The surface this nanobody covers is mostly helical, with methionines and other greasy side chains set among charged and polar ones. It belongs to an Hpt domain protein from Oceanospirillales.

The target sequence: MLNLESLHEMVGNDPDMVKELLGQFIETTQDDMRNLQDAIAAGNTRDVAGLAHRIKGSCFVVGASQLAEFADLLERDGREDNASRFDDLSSKIAAEFQQVLNAIDKLR

The starting nanobody: QVQLVESGGGLVQAGGSLRLSCAASGSIFDFKLIGWYRQAPGKQRELVAAILSNGIIVYADSVKGRFTLSRDNAKNTVYLQMNSLKPEDTAVYYCNVRLSGNYWGQGTQVTVSS

The two are predicted to dock like this:
Amino acid sequence: MLNLESLHEMVGNDPDMVKELLGQFIETTQDDMRNLQDAIAAGNTRDVAGLAHRIKGSCFVVGASQLAEFADLLERDGREDNASRFDDLSSKIAAEFQQVLNAIDKLR
Amino acid sequence: QVQLVESGGGLVQAGGSLRLSCAASGSIFDFKLIGWYRQAPGKQRELVAAILSNGIIVYADSVKGRFTLSRDNAKNTVYLQMNSLKPEDTAVYYCNVRLSGNYWGQGTQVTVSS
Repeated sequence: MLNLESLHEMVGNDPDMVKELLGQFIETTQDDMRNLQDAIAAGNTRDVAGLAHRIKGSCFVVGASQLAEFADLLERDGREDNASRFDDLSSKIAAEFQQVLNAIDKLR
Repeated sequence: QVQLVESGGGLVQAGGSLRLSCAASGSIFDFKLIGWYRQAPGKQRELVAAILSNGIIVYADSVKGRFTLSRDNAKNTVYLQMNSLKPEDTAVYYCNVRLSGNYWGQGTQVTVSS
């Protein structure tokens, strides 16, 4: 789910700035998701928490609230050294990110 | 709760520089936005510069290349370095931190004389 209302409130309605921030969101989140898989495979719960935090931050910029919610849960689990939901939450993050990508593509 | 204290405003000649500071009391780790807005008399408040929650820094076109936003995490403080000031930069500058709530400083006057 994507809601640009928050982004417009923060930075205004400049279409070029909005396009740039959506592009940065896509690129940054793709990188973070790749690094997230490596951190999960390495059993590095601290890195999982940090990467989830980064994804959550990017989601707030573009108003991807459902994706932010999954990232928040993963961040909390990582900070608690609890890997039991890593596979489930990372799968939900990947699926929701694809939905957000589809929504962004329709705006173009 | 977060309290914000701005400092560094004042009167300066055109072409001069000022550095604004915004010290936060309380954790801003989960911020959605940290930055500066300004409001000139008779105008709407406008964004000057901000750090967004993903780490990207944005600037209003009117200040790009002249203003620099930075943080000192150890001091829990955000700075706005303003160089090559113009009379058009005259305004009250407000620090803004957005978390679960939306927090504003009291404002600091910047006046640029020709």

Nothing here has been assayed, and every structure and effect on binding is a model's prediction. Numbering runs sequentially along each chain, with no antibody scheme, and residues are the binder's unless marked as the target's. Each variant is made from, and compared with, the best design so far.

## Ser53 and Val58

The first variant has tyrosine in place of Ser53 and alanine in place of Val58, both in CDR2. The serine hydrogen-bonds to the backbone of target Gly57, while the valine grazes target Val11 and Leu21. Does the pair hurt binding?

Yes, predicted binding weakens, and no reliable pose emerges. Tyrosine may be too long for this spot, or alanine too small for its greasy neighbours.

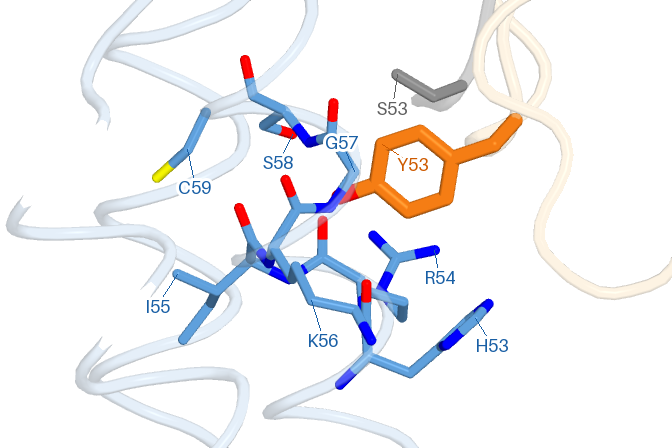
Tyrosine in place of Ser53, laid onto the earlier pose near target His53, Arg54 and Gly57, with the old side chain gray, the new one orange and the target blue. Throughout, dashed lines are the polar contacts of just the one model drawn; the text goes by what most predictions agree on, which may be fewer bonds.

## Asp30 and Leu33

In CDR1, Asp30 lies near the like charge of target Glu75, and Leu33 rests on target Met10. What happens to affinity with leucine in place of Asp30 and isoleucine in place of Leu33?

Predicted affinity falls, and the complex cannot be placed with confidence. Removing a repulsion ought to help, so perhaps isoleucine's branching fits poorly.

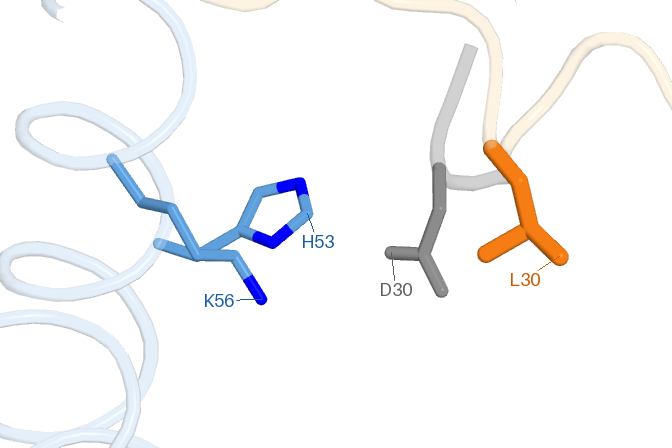
Leucine in place of Asp30, with target His53 and Lys56.

## Leu33 and Asn54

Next comes methionine in place of Leu33, against target Met10, with alanine in place of CDR2's Asn54, which brushes target Ser58. Upgrade or downgrade?

Neither: the prediction is a sideways move, so the starting design stays. Methionine keeps the old contact, Ala54's backbone hydrogen-bonds to target Arg54, and framework Lys64 pairs with target Glu20. Asp61 nears target Asp16, a repulsion that may offset those gains.

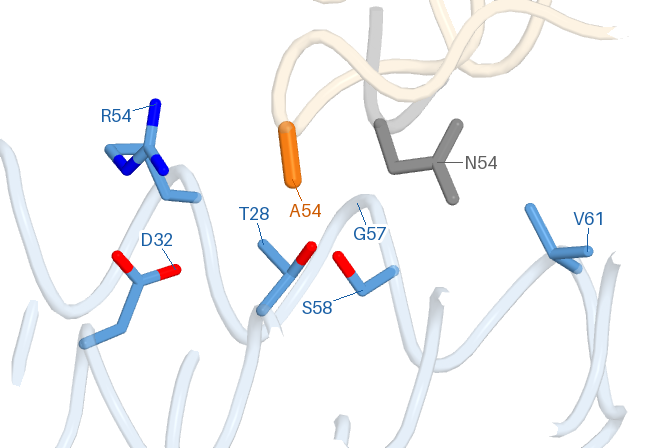
Alanine in place of Asn54, with target Arg54, Gly57 and Ser58.

## Leu52 and Ser53

In CDR2, Leu52 touches target Val61 and Ser53 sits on target Gly57. Does phenylalanine in place of Leu52, with histidine in place of Ser53, hurt binding?

No, predicted binding is essentially unchanged, and neither is kept. Phenylalanine adds target Met10 and Leu21, while histidine hydrogen-bonds to target His53 instead of Gly57. The contacts don't explain why the extra packing earns nothing.

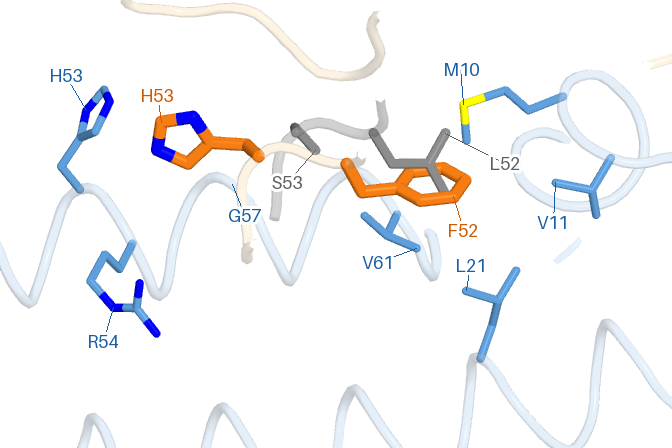
Phenylalanine in place of Leu52 and histidine in place of Ser53, with target Met10, Leu21, His53 and Val61.

## Leu52 and Asn54

This variant combines phenylalanine in place of Leu52, beside target Val61, with alanine in place of Asn54, beside target Ser58. How does affinity respond?

Predicted affinity rises, and both mutations carry forward. Phe52 spans target Met10, Phe60 and Val61, a hydrophobic patch that suits a broad ring. The backbones of Ala54 and Ile57 hydrogen-bond to target Arg54 and Gln24, and the Lys64 salt bridge appears, although Phe29 and Ser53 lose their contacts. Each mutation was neutral with another partner, so the combination may be what counts.

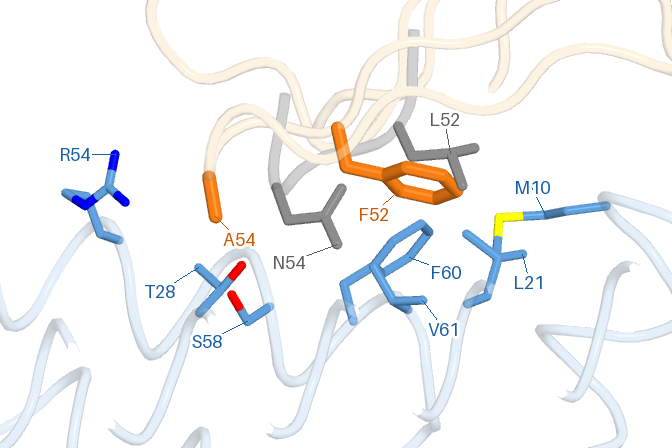
Phenylalanine in place of Leu52 and alanine in place of Asn54, with target Met10, Arg54, Phe60 and Val61.

## Ile56 and Arg98

Ile56 in CDR2 leans on target Gln24. Arg98 in CDR3 forms a salt bridge with target Glu9 and lies against target Met10. Is histidine in place of Ile56, with valine in place of Arg98, an upgrade or a downgrade?

A large predicted downgrade, with no dependable pose. Valine lacks arginine's reach and charge, and histidine may be too polar for its surroundings.

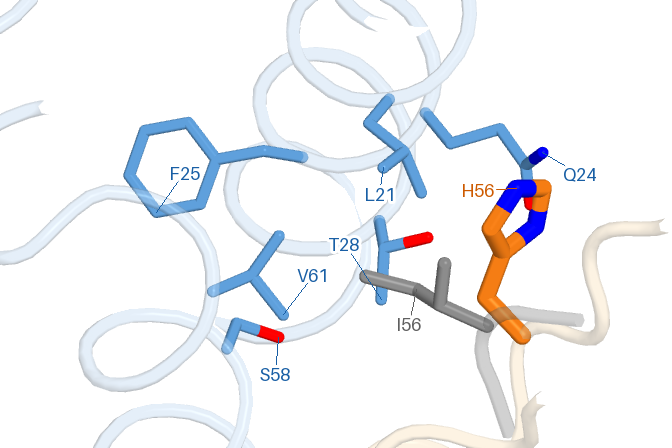
Histidine in place of Ile56, laid onto the earlier pose near target Leu21, Gln24 and Phe25.

## Ile56 and Ile57

Both isoleucines meet target Gln24, Ile56 by packing and Ile57 through a backbone hydrogen bond. Does methionine in place of Ile56, with threonine in place of Ile57, hurt binding?

No, it is predicted to help, and this becomes the best design so far. Threonine keeps the backbone bond, while methionine extends to target Phe25, Ser58 and Val61. Its flexible chain probably fills space that isoleucine cannot reach.

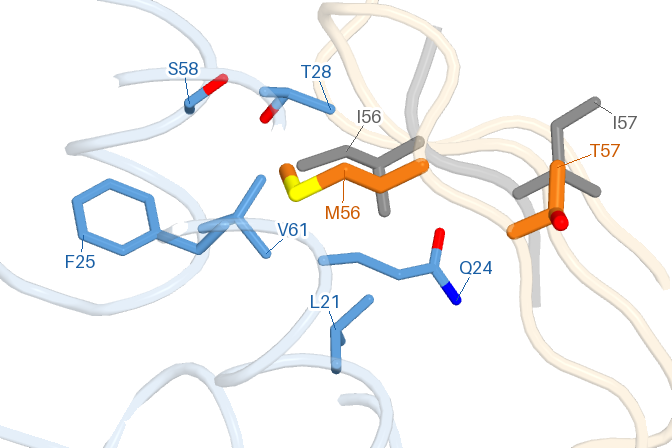
Methionine in place of Ile56 and threonine in place of Ile57, with target Gln24, Phe25, Ser58 and Val61.

## Ala54 and Arg98

Ala54 now only skims target Thr28, Arg54 and Ser58, while Arg98 still holds target Glu9 and Met10. What does serine in place of Ala54, with proline in place of Arg98, do to affinity?

Predicted affinity falls sharply, and the pose becomes uncertain. Proline is the likelier cause, since it removes the charge and constrains the backbone.

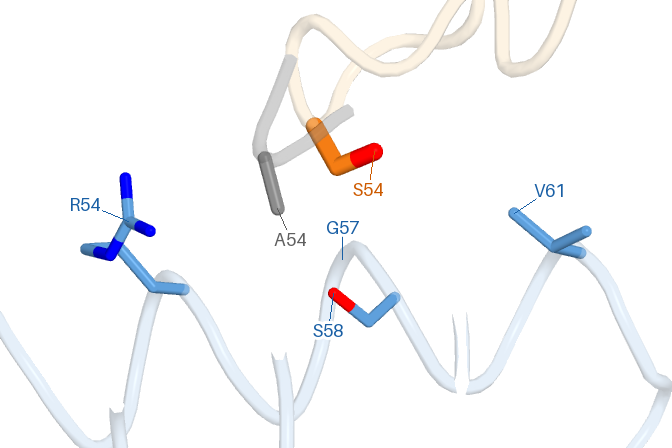
Serine in place of Ala54, with target Arg54, Gly57 and Ser58.

## Tyr59 and Arg98

Here we have arginine in place of Tyr59, a CDR2 residue just touching target Met17, and glycine in place of Arg98, the partner of target Glu9 and Met10. Upgrade or downgrade?

A steep downgrade in predicted binding. Arg59 makes the same faint contact as before, but Gly98 has no lasting hold on the target, which points to the missing side chain at 98.

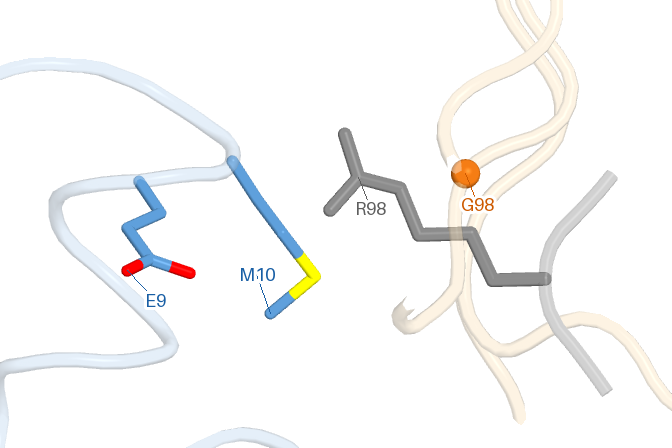
Glycine in place of Arg98, with target Glu9 and Met10.

## Phe29 and Ser53

Phe29 in CDR1 has no stable contact at this stage, and Ser53 is back against target Gly57. Does tyrosine in place of Phe29, with histidine in place of Ser53, hurt binding?

No, predicted binding improves, and both are kept. Both rings settle against target His53: Tyr29 makes a hydrogen bond through its own backbone, and the binder's His53 makes one to that residue's backbone while also covering target Arg54 and Gly57. Phe52 gains target Val11. Histidine at 53 brought no net gain earlier, so it may depend on its new neighbours.

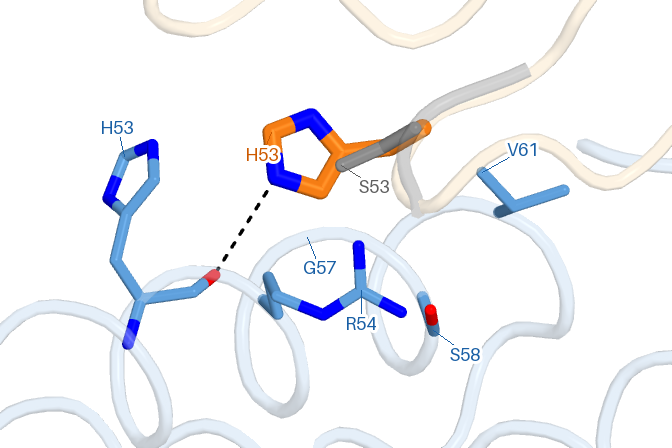
Histidine in place of Ser53, with target His53, Arg54 and Gly57.

## Lys32 and Val58

Lys32 in CDR1 brushes target Ser6, Met10 and Val61, and Val58 now nestles against target Met17 and Leu21. Where does affinity go with leucine in place of Lys32 and asparagine in place of Val58?

Predicted affinity drops. Leucine finds target Phe60, but asparagine loses target Leu21. A polar amide probably suits that greasy site poorly.

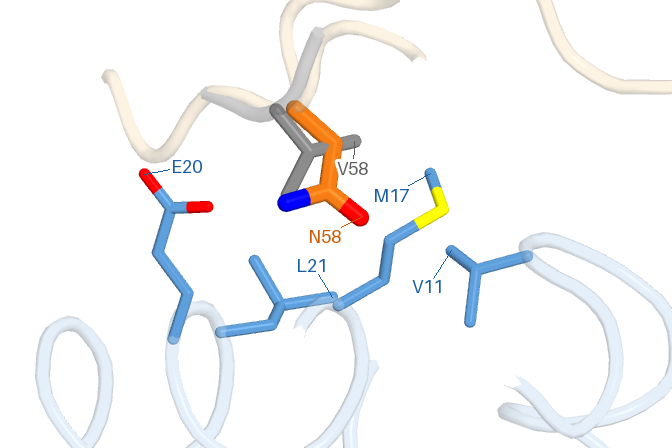
Asparagine in place of Val58, with target Met17 and Leu21.

## Gly55 and Tyr59

These CDR2 residues make only glancing contact, Gly55 with target Gln24 and Tyr59 with target Met17. Is proline in place of Gly55, with phenylalanine in place of Tyr59, an upgrade or a downgrade?

A major downgrade, by prediction. Proline meets target Arg54 and some other contacts form, but the binder's His53 loses that arginine and Phe52 loses target Val11. The loop may need a backbone shape that glycine allows.

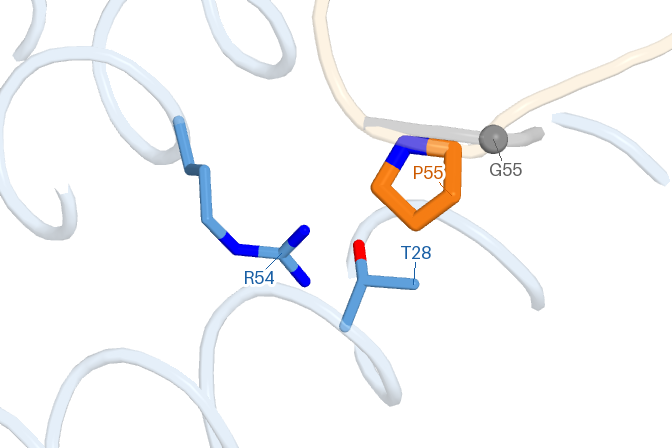
Proline in place of Gly55, with target Thr28 and Arg54.

## Tyr29 and Tyr59

Tyr29 lies against target His53, and Tyr59 grazes target Met17. Does serine in place of each tyrosine hurt binding?

Yes, predicted binding suffers. Ser59 still grazes the methionine, but Ser29 loses its hold. Asp30 picks up a hydrogen bond to target His53, apparently too little to replace the ring.

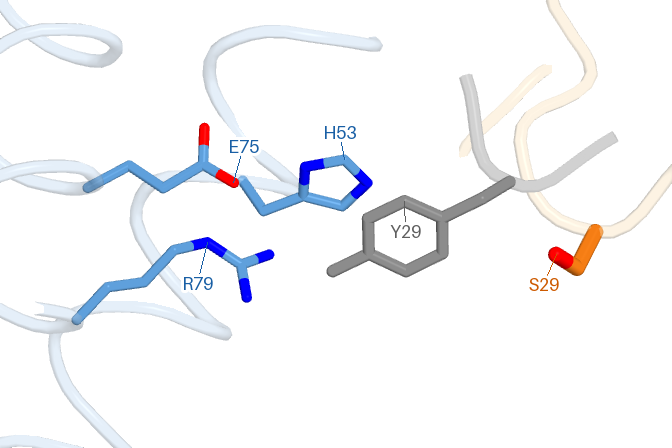
Serine in place of Tyr29, with target His53, Glu75 and Arg79.

## Tyr29 and Arg98

Now try arginine in place of Tyr29, next to target His53, and methionine in place of Arg98, which in this design rests on target Met10 without its salt bridge. How does affinity change?

Predicted affinity plunges. Met98 keeps target Met10 and adds Phe60, yet Arg29 finds no steady partner, and Phe52 and the binder's His53 each shed a contact. Greasy packing at 98 seems unable to make up for the lost ring and charge.

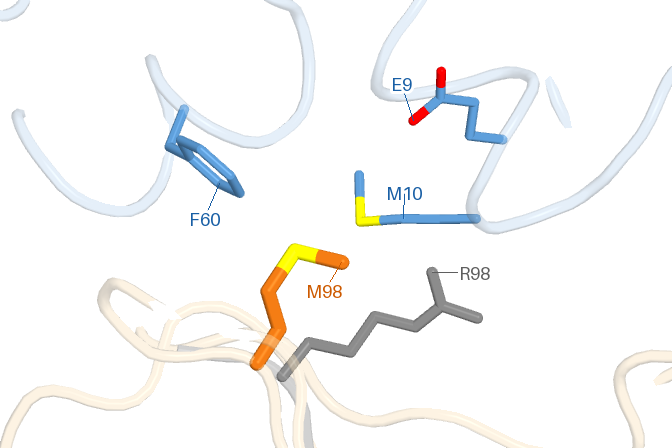
Methionine in place of Arg98, with target Glu9, Met10 and Phe60.

## Lys32 and Leu33

Lys32 skims target Ser6, Met10 and Val61, and Leu33 presses on that same methionine. Is arginine in place of Lys32, with phenylalanine in place of Leu33, an upgrade or a downgrade?

A predicted downgrade. Arginine reaches target Phe60 and phenylalanine stays on target Met10, but Met56 loses its contact with target Leu21. The added bulk may nudge CDR2 out of position.

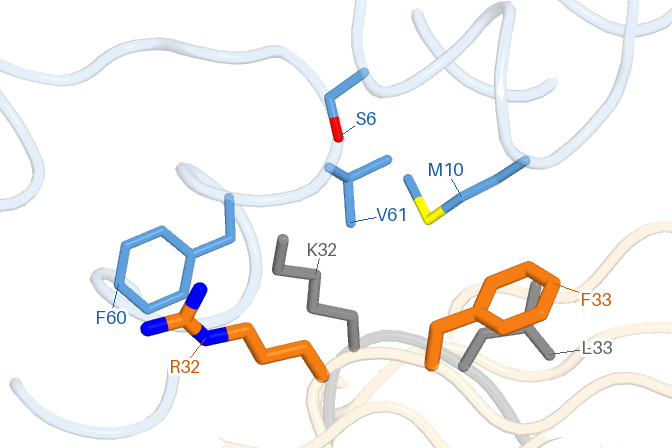
Arginine in place of Lys32 and phenylalanine in place of Leu33, with target Met10 and Phe60.

## Leu33 and Gly55

Leu33 sits on target Met10, and Gly55 lightly touches target Gln24. Does phenylalanine in place of Leu33, with lysine in place of Gly55, hurt binding?

Yes, severely, in the prediction. Phenylalanine finds no new partner, lysine finds none at all, and Tyr29 stops packing against target His53, though Arg98 regains its salt bridge. The fall is steeper than with the previous Phe33 variant, again suggesting that the glycine matters.

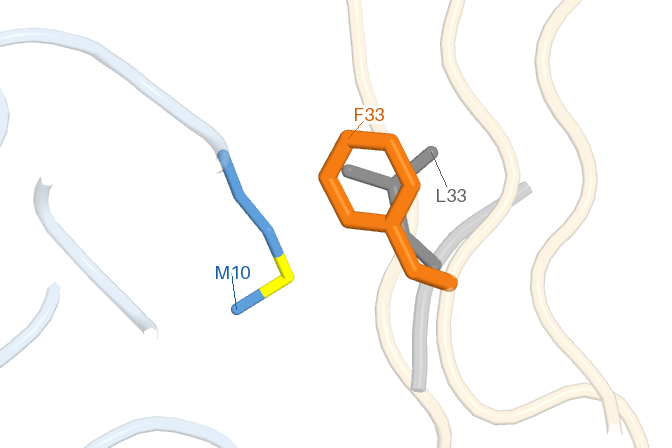
Phenylalanine in place of Leu33, with target Met10.

## Lys32 and Met56

Lys32 has its faint contacts around target Met10, while Met56 lies among target Leu21, Gln24, Phe25, Ser58 and Val61. What happens to affinity with leucine in place of Lys32 and isoleucine in place of Met56?

Predicted affinity falls a long way. Leucine again meets target Phe60 and the Arg98 salt bridge returns, but isoleucine keeps only target Gln24 and Phe25. Methionine's reach looks important, although Leu32 may share the blame.

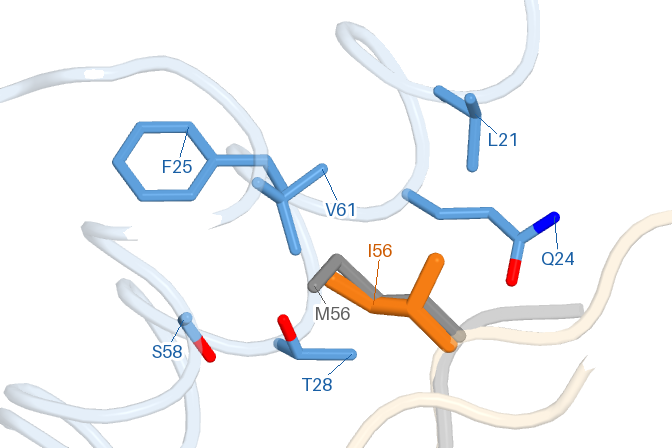
Isoleucine in place of Met56, with target Leu21, Gln24, Phe25, Ser58 and Val61.

## The design and its target

The best design overall carries Tyr29, Phe52, His53, Ala54, Met56 and Thr57. It is predicted to bind far better than the starting nanobody, with a confidently modelled interface.

Its sequence: QVQLVESGGGLVQAGGSLRLSCAASGSIYDFKLIGWYRQAPGKQRELVAAIFHAGMTVYADSVKGRFTLSRDNAKNTVYLQMNSLKPEDTAVYYCNVRLSGNYWGQGTQVTVSS

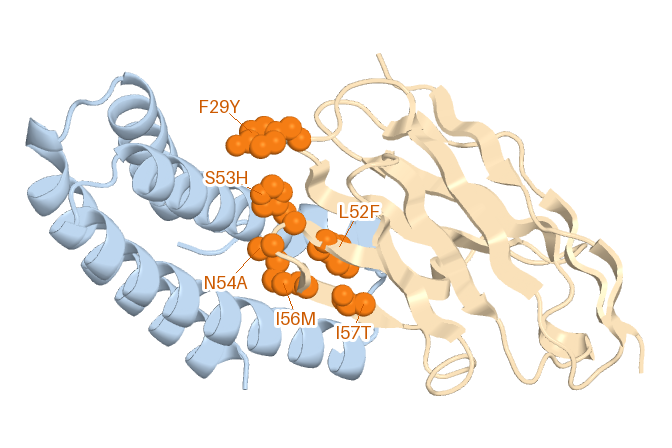
The whole final complex, with the target pale blue, the binder pale orange and the side chains that differ from the start as orange spheres.

Because mutations came in pairs, single-position preferences are inferences. The predictions favor hydrophobic cover for target Met10, Val11, Met17, Leu21, Phe25 and Val61, supplied largely by CDR2: an aromatic ring at 52, flexible methionine at 56 and valine at 58. Leu33 and framework Leu47 extend that cover, and Tyr37 hydrogen-bonds to the backbone of target Met10.

Around target His53, they favor tyrosine at 29 together with histidine at 53. Small alanine fits at 54, the backbone at 57 bonds to target Gln24, and Lys64 complements target Glu20. Asp61 remains near target Asp14 and Asp16, a possible repulsion that no variant tests.

The predictions argue against replacing Gly55 or Arg98. Every variant that does so fares far worse, even though the arginine's salt bridge comes and goes. They also discourage a ring or early branch at 33, a small or polar residue at 58, and giving up the ring at 29. Reaching target Phe60 from position 32 never comes with a predicted gain, a reminder that an added contact counts for little if the rest of the interface loosens.